User: The target is a DUF397 domain-containing protein from Pseudonocardiaceae.

Target sequence: MTATLGRAGWRISSYSSNGESCVDVDFTASGVEIRHSQHPHGPRIEFTADEWTAWLDEVGGGVVTNDNGAVTVRTYDGGWLVTAMRTSHELRYTIAEIDAFRRGVLDGEFSRENALAATP

Starting binder sequence: NPPPATPEERREAERIEEEIIRILDFRQEGYQLFQENPSEEFANLLEIALEIFSRYLREAEKSPYLTPRGRRLIRIAQRGVARLRRAVRRFQ

Here is the predicted structure of the unmutated complex.
Amino acid sequence: MTATLGRAGWRISSYSSNGESCVDVDFTASGVEIRHSQHPHGPRIEFTADEWTAWLDEVGGGVVTNDNGAVTVRTYDGGWLVTAMRTSHELRYTIAEIDAFRRGVLDGEFSRENALAATP
Amino acid sequence: NPPPATPEERREAERIEEEIIRILDFRQEGYQLFQENPSEEFANLLEIALEIFSRYLREAEKSPYLTPRGRRLIRIAQRGVARLRRAVRRFQ
Repeated sequence: MTATLGRAGWRISSYSSNGESCVDVDFTASGVEIRHSQHPHGPRIEFTADEWTAWLDEVGGGVVTNDNGAVTVRTYDGGWLVTAMRTSHELRYTIAEIDAFRRGVLDGEFSRENALAATP
Repeated sequence: NPPPATPEERREAERIEEEIIRILDFRQEGYQLFQENPSEEFANLLEIALEIFSRYLREAEKSPYLTPRGRRLIRIAQRGVARLRRAVRRFQ
């Protein structure tokens, strides 16, 4: 009962193959959380609503300046290392996982408005 | 307003969206290379490309063939203009 307040449920990009390997996103009352879908008990990184919007603009726009307030991204041979500024928690994503996430971002799949509108 | 109906109108809408995505991909790759080897000369080249892309985006915004997705892509690309300029000017 109390678990339903402000939770939209974990979701992945429609461009992810069967949900097996992807950026996993959940909208909460206080903002947004991400994790790796294959590590549901692994680290989570939290964003405020403003930080999320700023990060999505960096991801979708392809100019990742790390000015979003929540995370820094370091690129490496096989993808991204995403590090939470507040906790130093890390999430590692392959190039394919990031491309799928970015495609979903460009389609508007991860805005709070669209996530909440998808709930009947 | 209904979406473009004719096959030709659909192809033009898709072409616009594909070109915007190519611009976004090019900027992502260019900025990543810049972060690895920043210089004033590279920053100047990125600003020139940004000006070219900004002009294209303003013209594309006027197209009668834009879909909701196309409009979203344009807005994402336009919001990144100021961000990129700020980032590269730190090296000028």

Model: All the structures and effects discussed here are a model's predictions, plausible but untested by experiment.

User: What does Tyr31→Val do to the binder?

Model: The predicted effect is strongly negative. Tyr31, in the binder's first helix, rests against the target's Val63 and Thr65, and with valine the model finds no reliable binding arrangement. Valine is probably too short to cover the surface that the aromatic ring reaches.

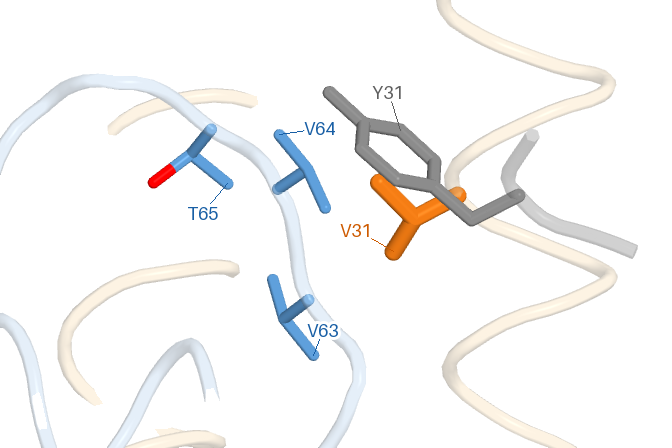
Tyr31→Val, with the old side chain in gray, the new one in orange, and target residues Val63, Val64 and Thr65 in blue. Here and below, any dashes link polar atoms that lie close in one sampled model; the text goes by what most predictions agree on, which may be fewer bonds.

User: What about Ile76→Asn, in the third helix?

Model: This also has a large negative predicted effect. Ile76 lies against the target's Gly60 and Leu106, whereas the asparagine variant cannot be placed with confidence. A polar amide likely suits this nonpolar patch poorly.

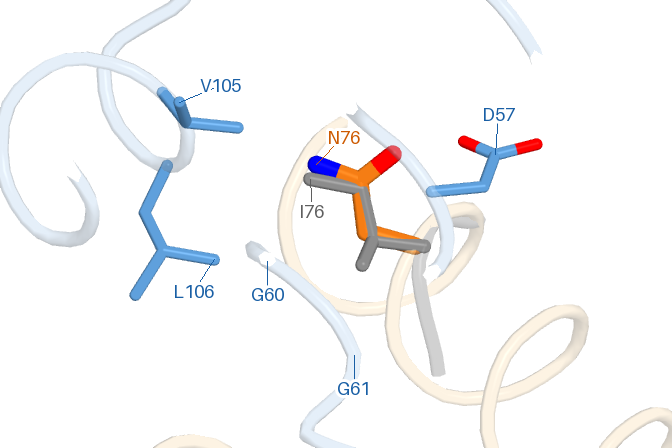
Ile76→Asn, laid onto the parent's pose, near target residues Gly60, Val105 and Leu106.

User: How does Asp25→Gly fare?

Model: The prediction is sharply negative. Asp25, in the first helix, forms a salt bridge with the target's Arg102, and no convincing complex emerges with glycine. The swap removes the charge and may also loosen the helix, but this variant cannot separate those causes.

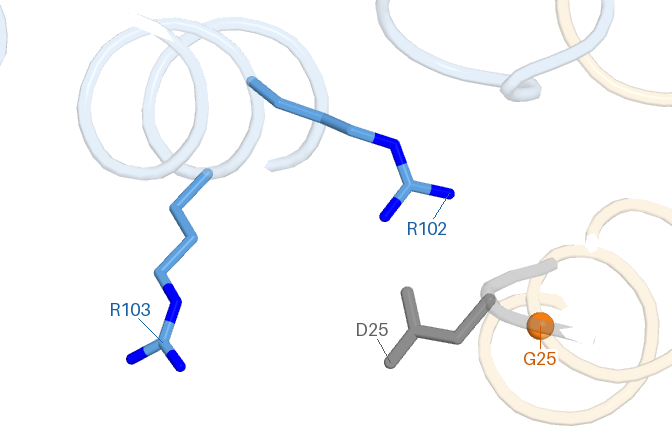
Asp25→Gly beside the target's Arg102 and Arg103.

User: And Arg90→Glu, near the end of the third helix?

Model: Its predicted effect is strongly negative. Arg90 only grazes the target's Asp67, yet glutamate leaves the binder without a dependable placement. Repulsion between the acidic groups is possible, though so faint a contact hardly explains so large a setback.

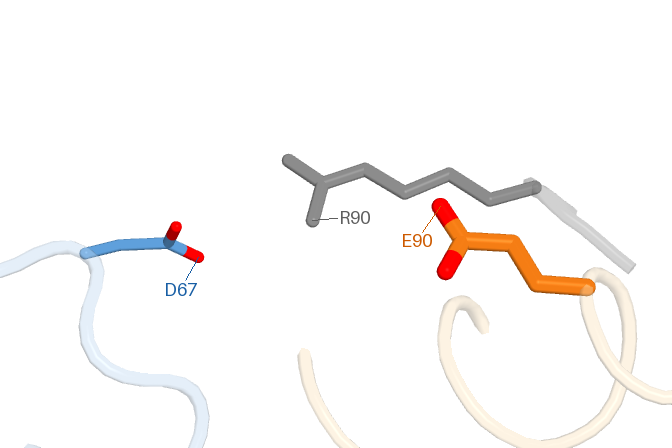
Arg90→Glu with the target's Asp67.

User: What happens with Glu36→Lys?

Model: The predicted effect is positive, and this variant becomes the parent. Glu36, in the first helix, has no lasting contact with the target, while lysine just brushes its Thr75. Elsewhere, the binder's Arg72 loses a hydrogen bond to the backbone of target Asp107. The contacts don't explain the gain, although a positive charge may suit the target's nearby Asp77.

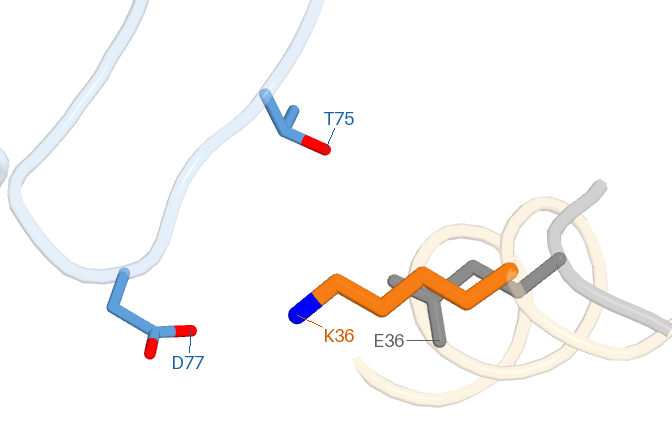
Glu36→Lys with target residues Thr75 and Asp77.

User: On that parent, what does Leu24→Glu do?

Model: It has a large negative effect in the predictions. Leu24, in the first helix, leans on the target's Leu106, and the glutamate variant has no trustworthy docked structure. Pressing a charge against a hydrophobic side chain probably costs too much.

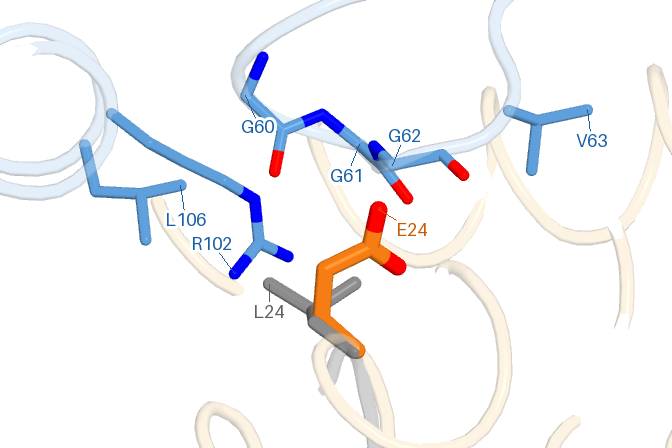
Leu24→Glu, overlaid on the parent's pose, among target residues Gly61, Arg102 and Leu106.

User: How about Ile76→Phe?

Model: This comes out positive in the model and is carried forward in the new parent. Phenylalanine keeps isoleucine's contacts with the target's Gly60 and Leu106 and also reaches Asp57 and Val105. The binder's Arg72 regains its hydrogen bond to the backbone of target Asp107. Taken with the asparagine result, this suggests that the site rewards a broad nonpolar side chain.

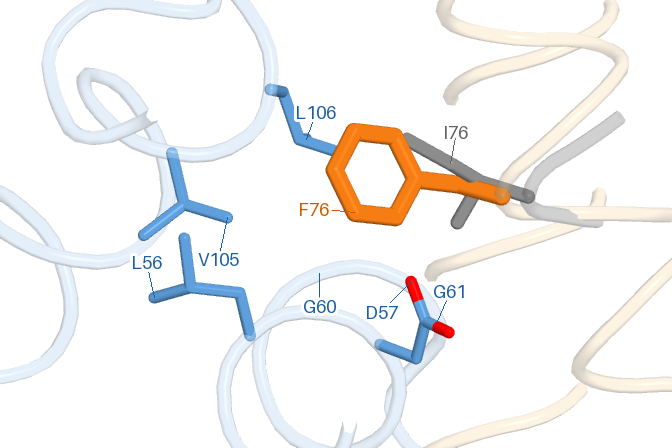
Ile76→Phe among the target's Asp57, Gly60, Val105 and Leu106.

User: What comes of Arg27→Trp, in the first helix?

Model: The predicted effect is neutral, so the parent stays. Arg27 hydrogen-bonds to the backbone of the target's Gly61 and sits against its Val63. Tryptophan keeps only the Val63 contact, so either the hydrogen bond is worth little or the ring makes up for it.

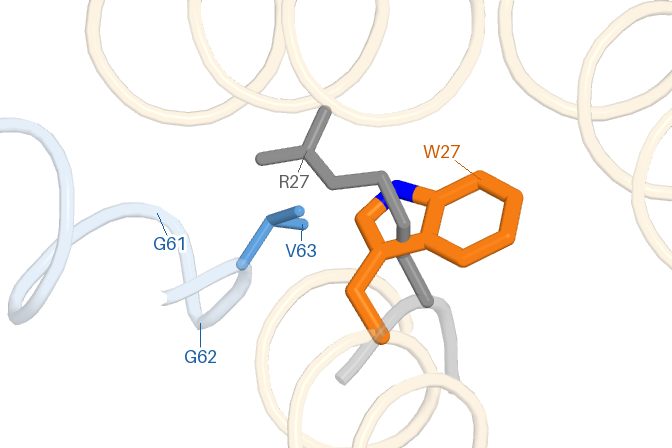
Arg27→Trp beside target residues Gly61, Gly62 and Val63.

User: And Arg90→Lys?

Model: Essentially no change is predicted, and the swap is not kept. In this parent Arg90 makes no consistent contact with the target, and neither does lysine, which preserves the charge.

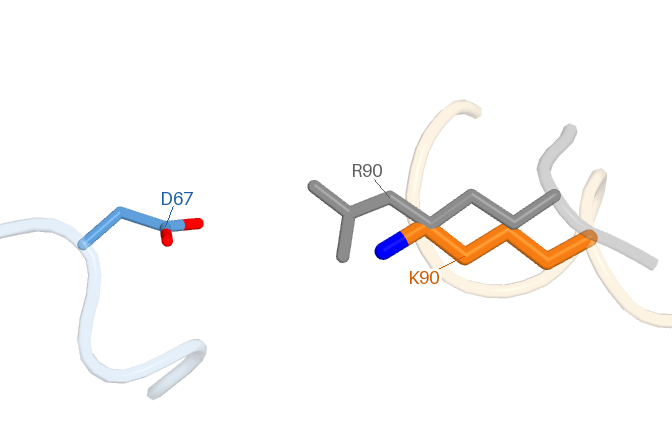
Arg90→Lys with the target's Asp67.

User: What does Leu73→Glu do?

Model: The effect is predicted to be strongly negative. Leu73, in the third helix, meets the target's Leu106, and with glutamate the model cannot settle on a complex. As at binder position 24, a charge seems unwelcome beside that leucine.

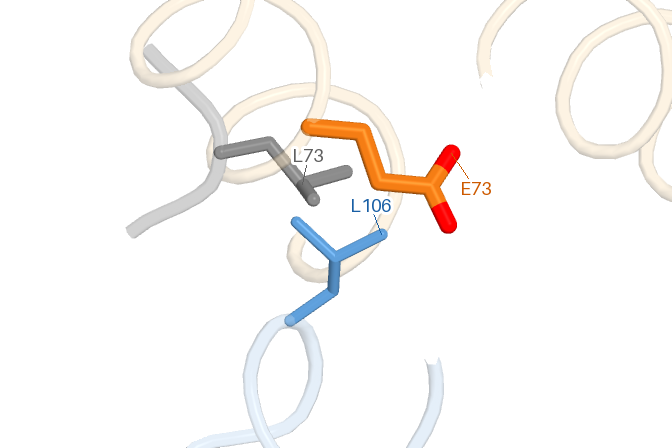
Leu73→Glu next to the target's Leu106.

User: How does Arg90→Gln compare with the parent?

Model: It is neutral in the predictions and is not carried forward. Neither side chain engages the target steadily, although the binder's Arg83 gains a hydrogen bond to target Thr65. Position 90 apparently needs no positive charge, so glutamate's trouble in the starting design may have come from adding a negative one.

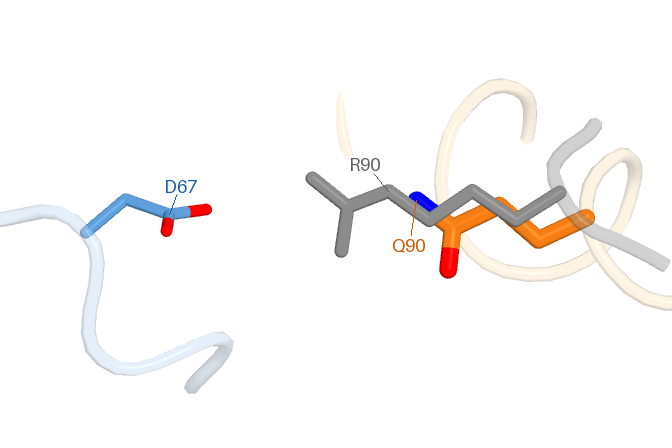
Arg90→Gln with target residue Asp67.

User: What about Leu24→Ile?

Model: The predicted effect is negative. Leucine touches the target's Gly61 and Leu106, but isoleucine keeps only Gly61, and the binder's Arg72 also loses touch with target Gly108. Isoleucine is similarly hydrophobic but branches closer to the backbone, so shape appears to matter for reaching Leu106.

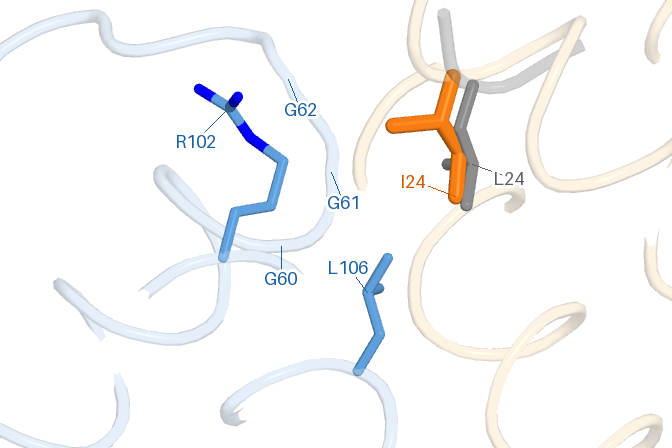
Leu24→Ile among the target's Gly61, Arg102 and Leu106.

User: And Arg72→Lys?

Model: A large negative effect is predicted. Arg72, in the third helix, lies along the target's Asp107 and Gly108 and hydrogen-bonds to the Asp107 backbone. Lysine keeps the charge, yet the binder's placement becomes uncertain. Arginine's longer reach and flat guanidinium group are probably what suit this spot.

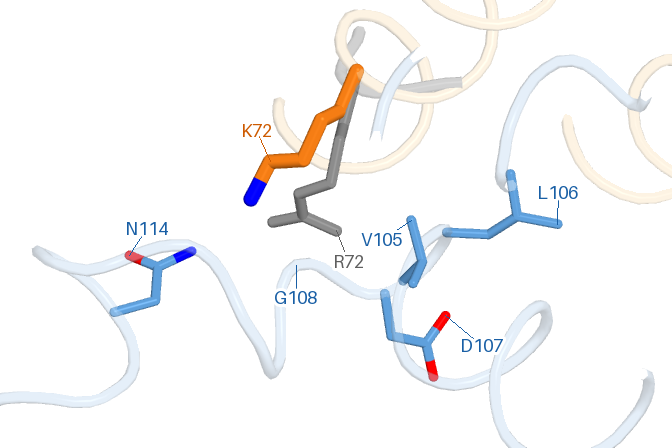
Arg72→Lys near target residues Leu106, Asp107 and Gly108.

User: What happens with Arg27→Leu?

Model: The predicted effect is positive, making this variant the parent. Leucine gives up arginine's hydrogen bond to the target's Gly61 and only skims Gly61, Gly62 and Val63. Meanwhile, the binder's Tyr31 gains contact with target Val64. Since bulky tryptophan was neutral here, a smaller side chain may help by letting Tyr31, a helical turn away, settle more fully.

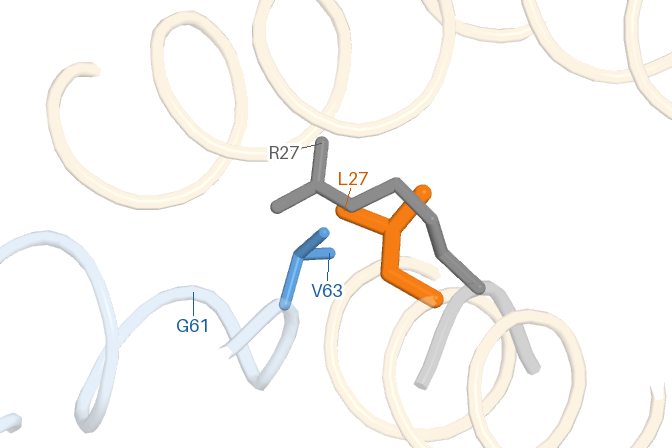
Arg27→Leu beside the target's Gly61 and Val63.

User: How does Asp25→Asn fare?

Model: Its predicted effect is neutral, and the parent keeps aspartate. Asp25 now forms salt bridges with the target's Arg102 and Arg103, while asparagine makes only glancing contact with Arg102. The bridges therefore look dispensable, which hints that glycine's earlier penalty came from helix flexibility or from having no side chain at all.

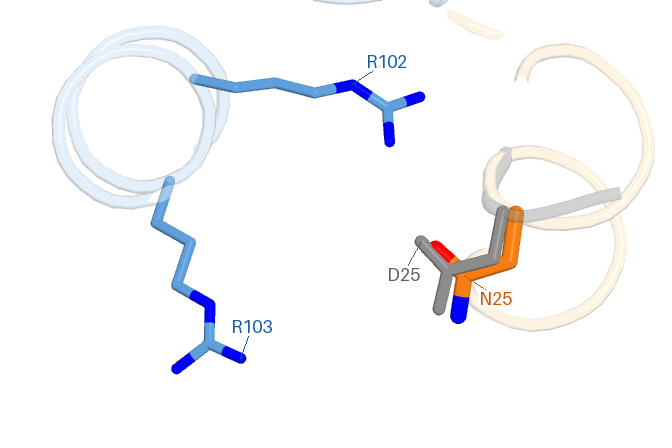
Asp25→Asn with target residues Arg102 and Arg103.

User: What about Leu73→Val?

Model: The model predicts a strongly negative effect. The shorter valine scarcely reaches the target's Leu106, which leucine sits against. The binder's Leu24 also loses its Leu106 contact and its backbone hydrogen bond to target Arg102. Binder Gln28 trades its hydrogen bond with Arg102 for one to the target's Val64 backbone and a contact with Val63, while binder Arg83 gains a hydrogen bond to the Val63 backbone. The interface seems to shift when its grip on Leu106 loosens, and the new contacts do not compensate.

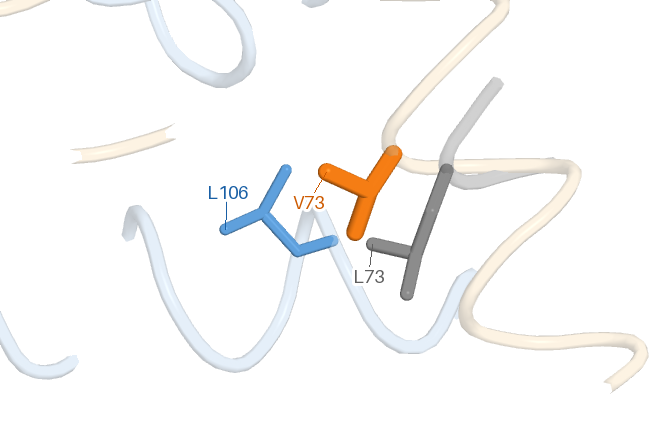
Leu73→Val next to target residue Leu106.

User: And Arg79→His?

Model: The prediction is neutral, so the parent is unchanged. Arg79, in the third helix, forms a salt bridge with the target's Asp57. Histidine instead rests on that residue and hydrogen-bonds to it, while the binder's Arg83 loses contact with target Thr65. Either polar partner seems acceptable to Asp57.

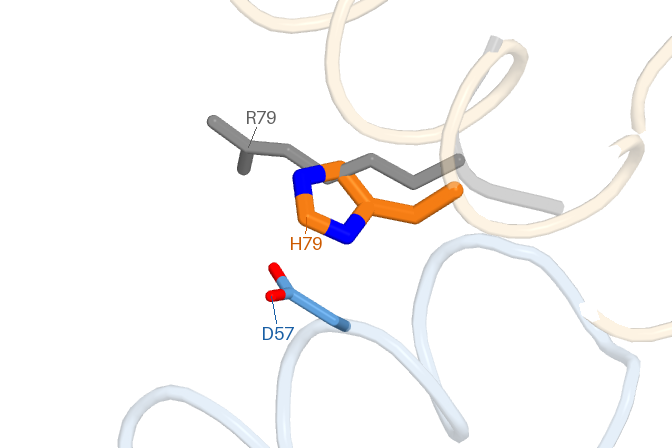
Arg79→His beside the target's Asp57.

User: Which design is best overall?

Model: It is the one carrying Arg27→Leu + Glu36→Lys + Ile76→Phe. Relative to the start, the combined predicted effect is strongly positive, and the interface is modelled with confidence.

Final sequence: NPPPATPEERREAERIEEEIIRILDFLQEGYQLFQKNPSEEFANLLEIALEIFSRYLREAEKSPYLTPRGRRLIRFAQRGVARLRRAVRRFQ

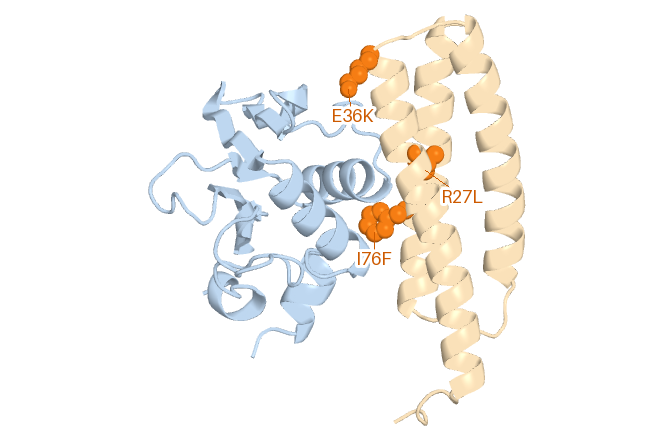
The final complex, with the target in pale blue, the binder in pale orange, and Arg27→Leu + Glu36→Lys + Ile76→Phe as orange spheres.

User: What does this target want from a binder?

Model: The predictions favor a closely fitted hydrophobic cluster around the target's Leu106, made of leucines at binder positions 24 and 73 and phenylalanine at 76. They also favor the binder's Tyr31 across target residues Val63 to Thr65, and its Arg72 against target Asp107 and Gly108. Leucine at binder position 27 and lysine at 36 help despite little direct contact.

Some charged binder positions are more forgiving: 25 accepts asparagine, 79 histidine, and 90 lysine or glutamine. The binder's Gln28, Arg69, Arg83 and Leu84 also touch the target, but no swap tests them.

The predictions argue against polar or charged side chains in the hydrophobic cluster, valine at 31, glycine at 25 and glutamate at 90. They also disfavor conservative swaps that alter reach or shape, namely isoleucine at 24, lysine at 72 and valine at 73.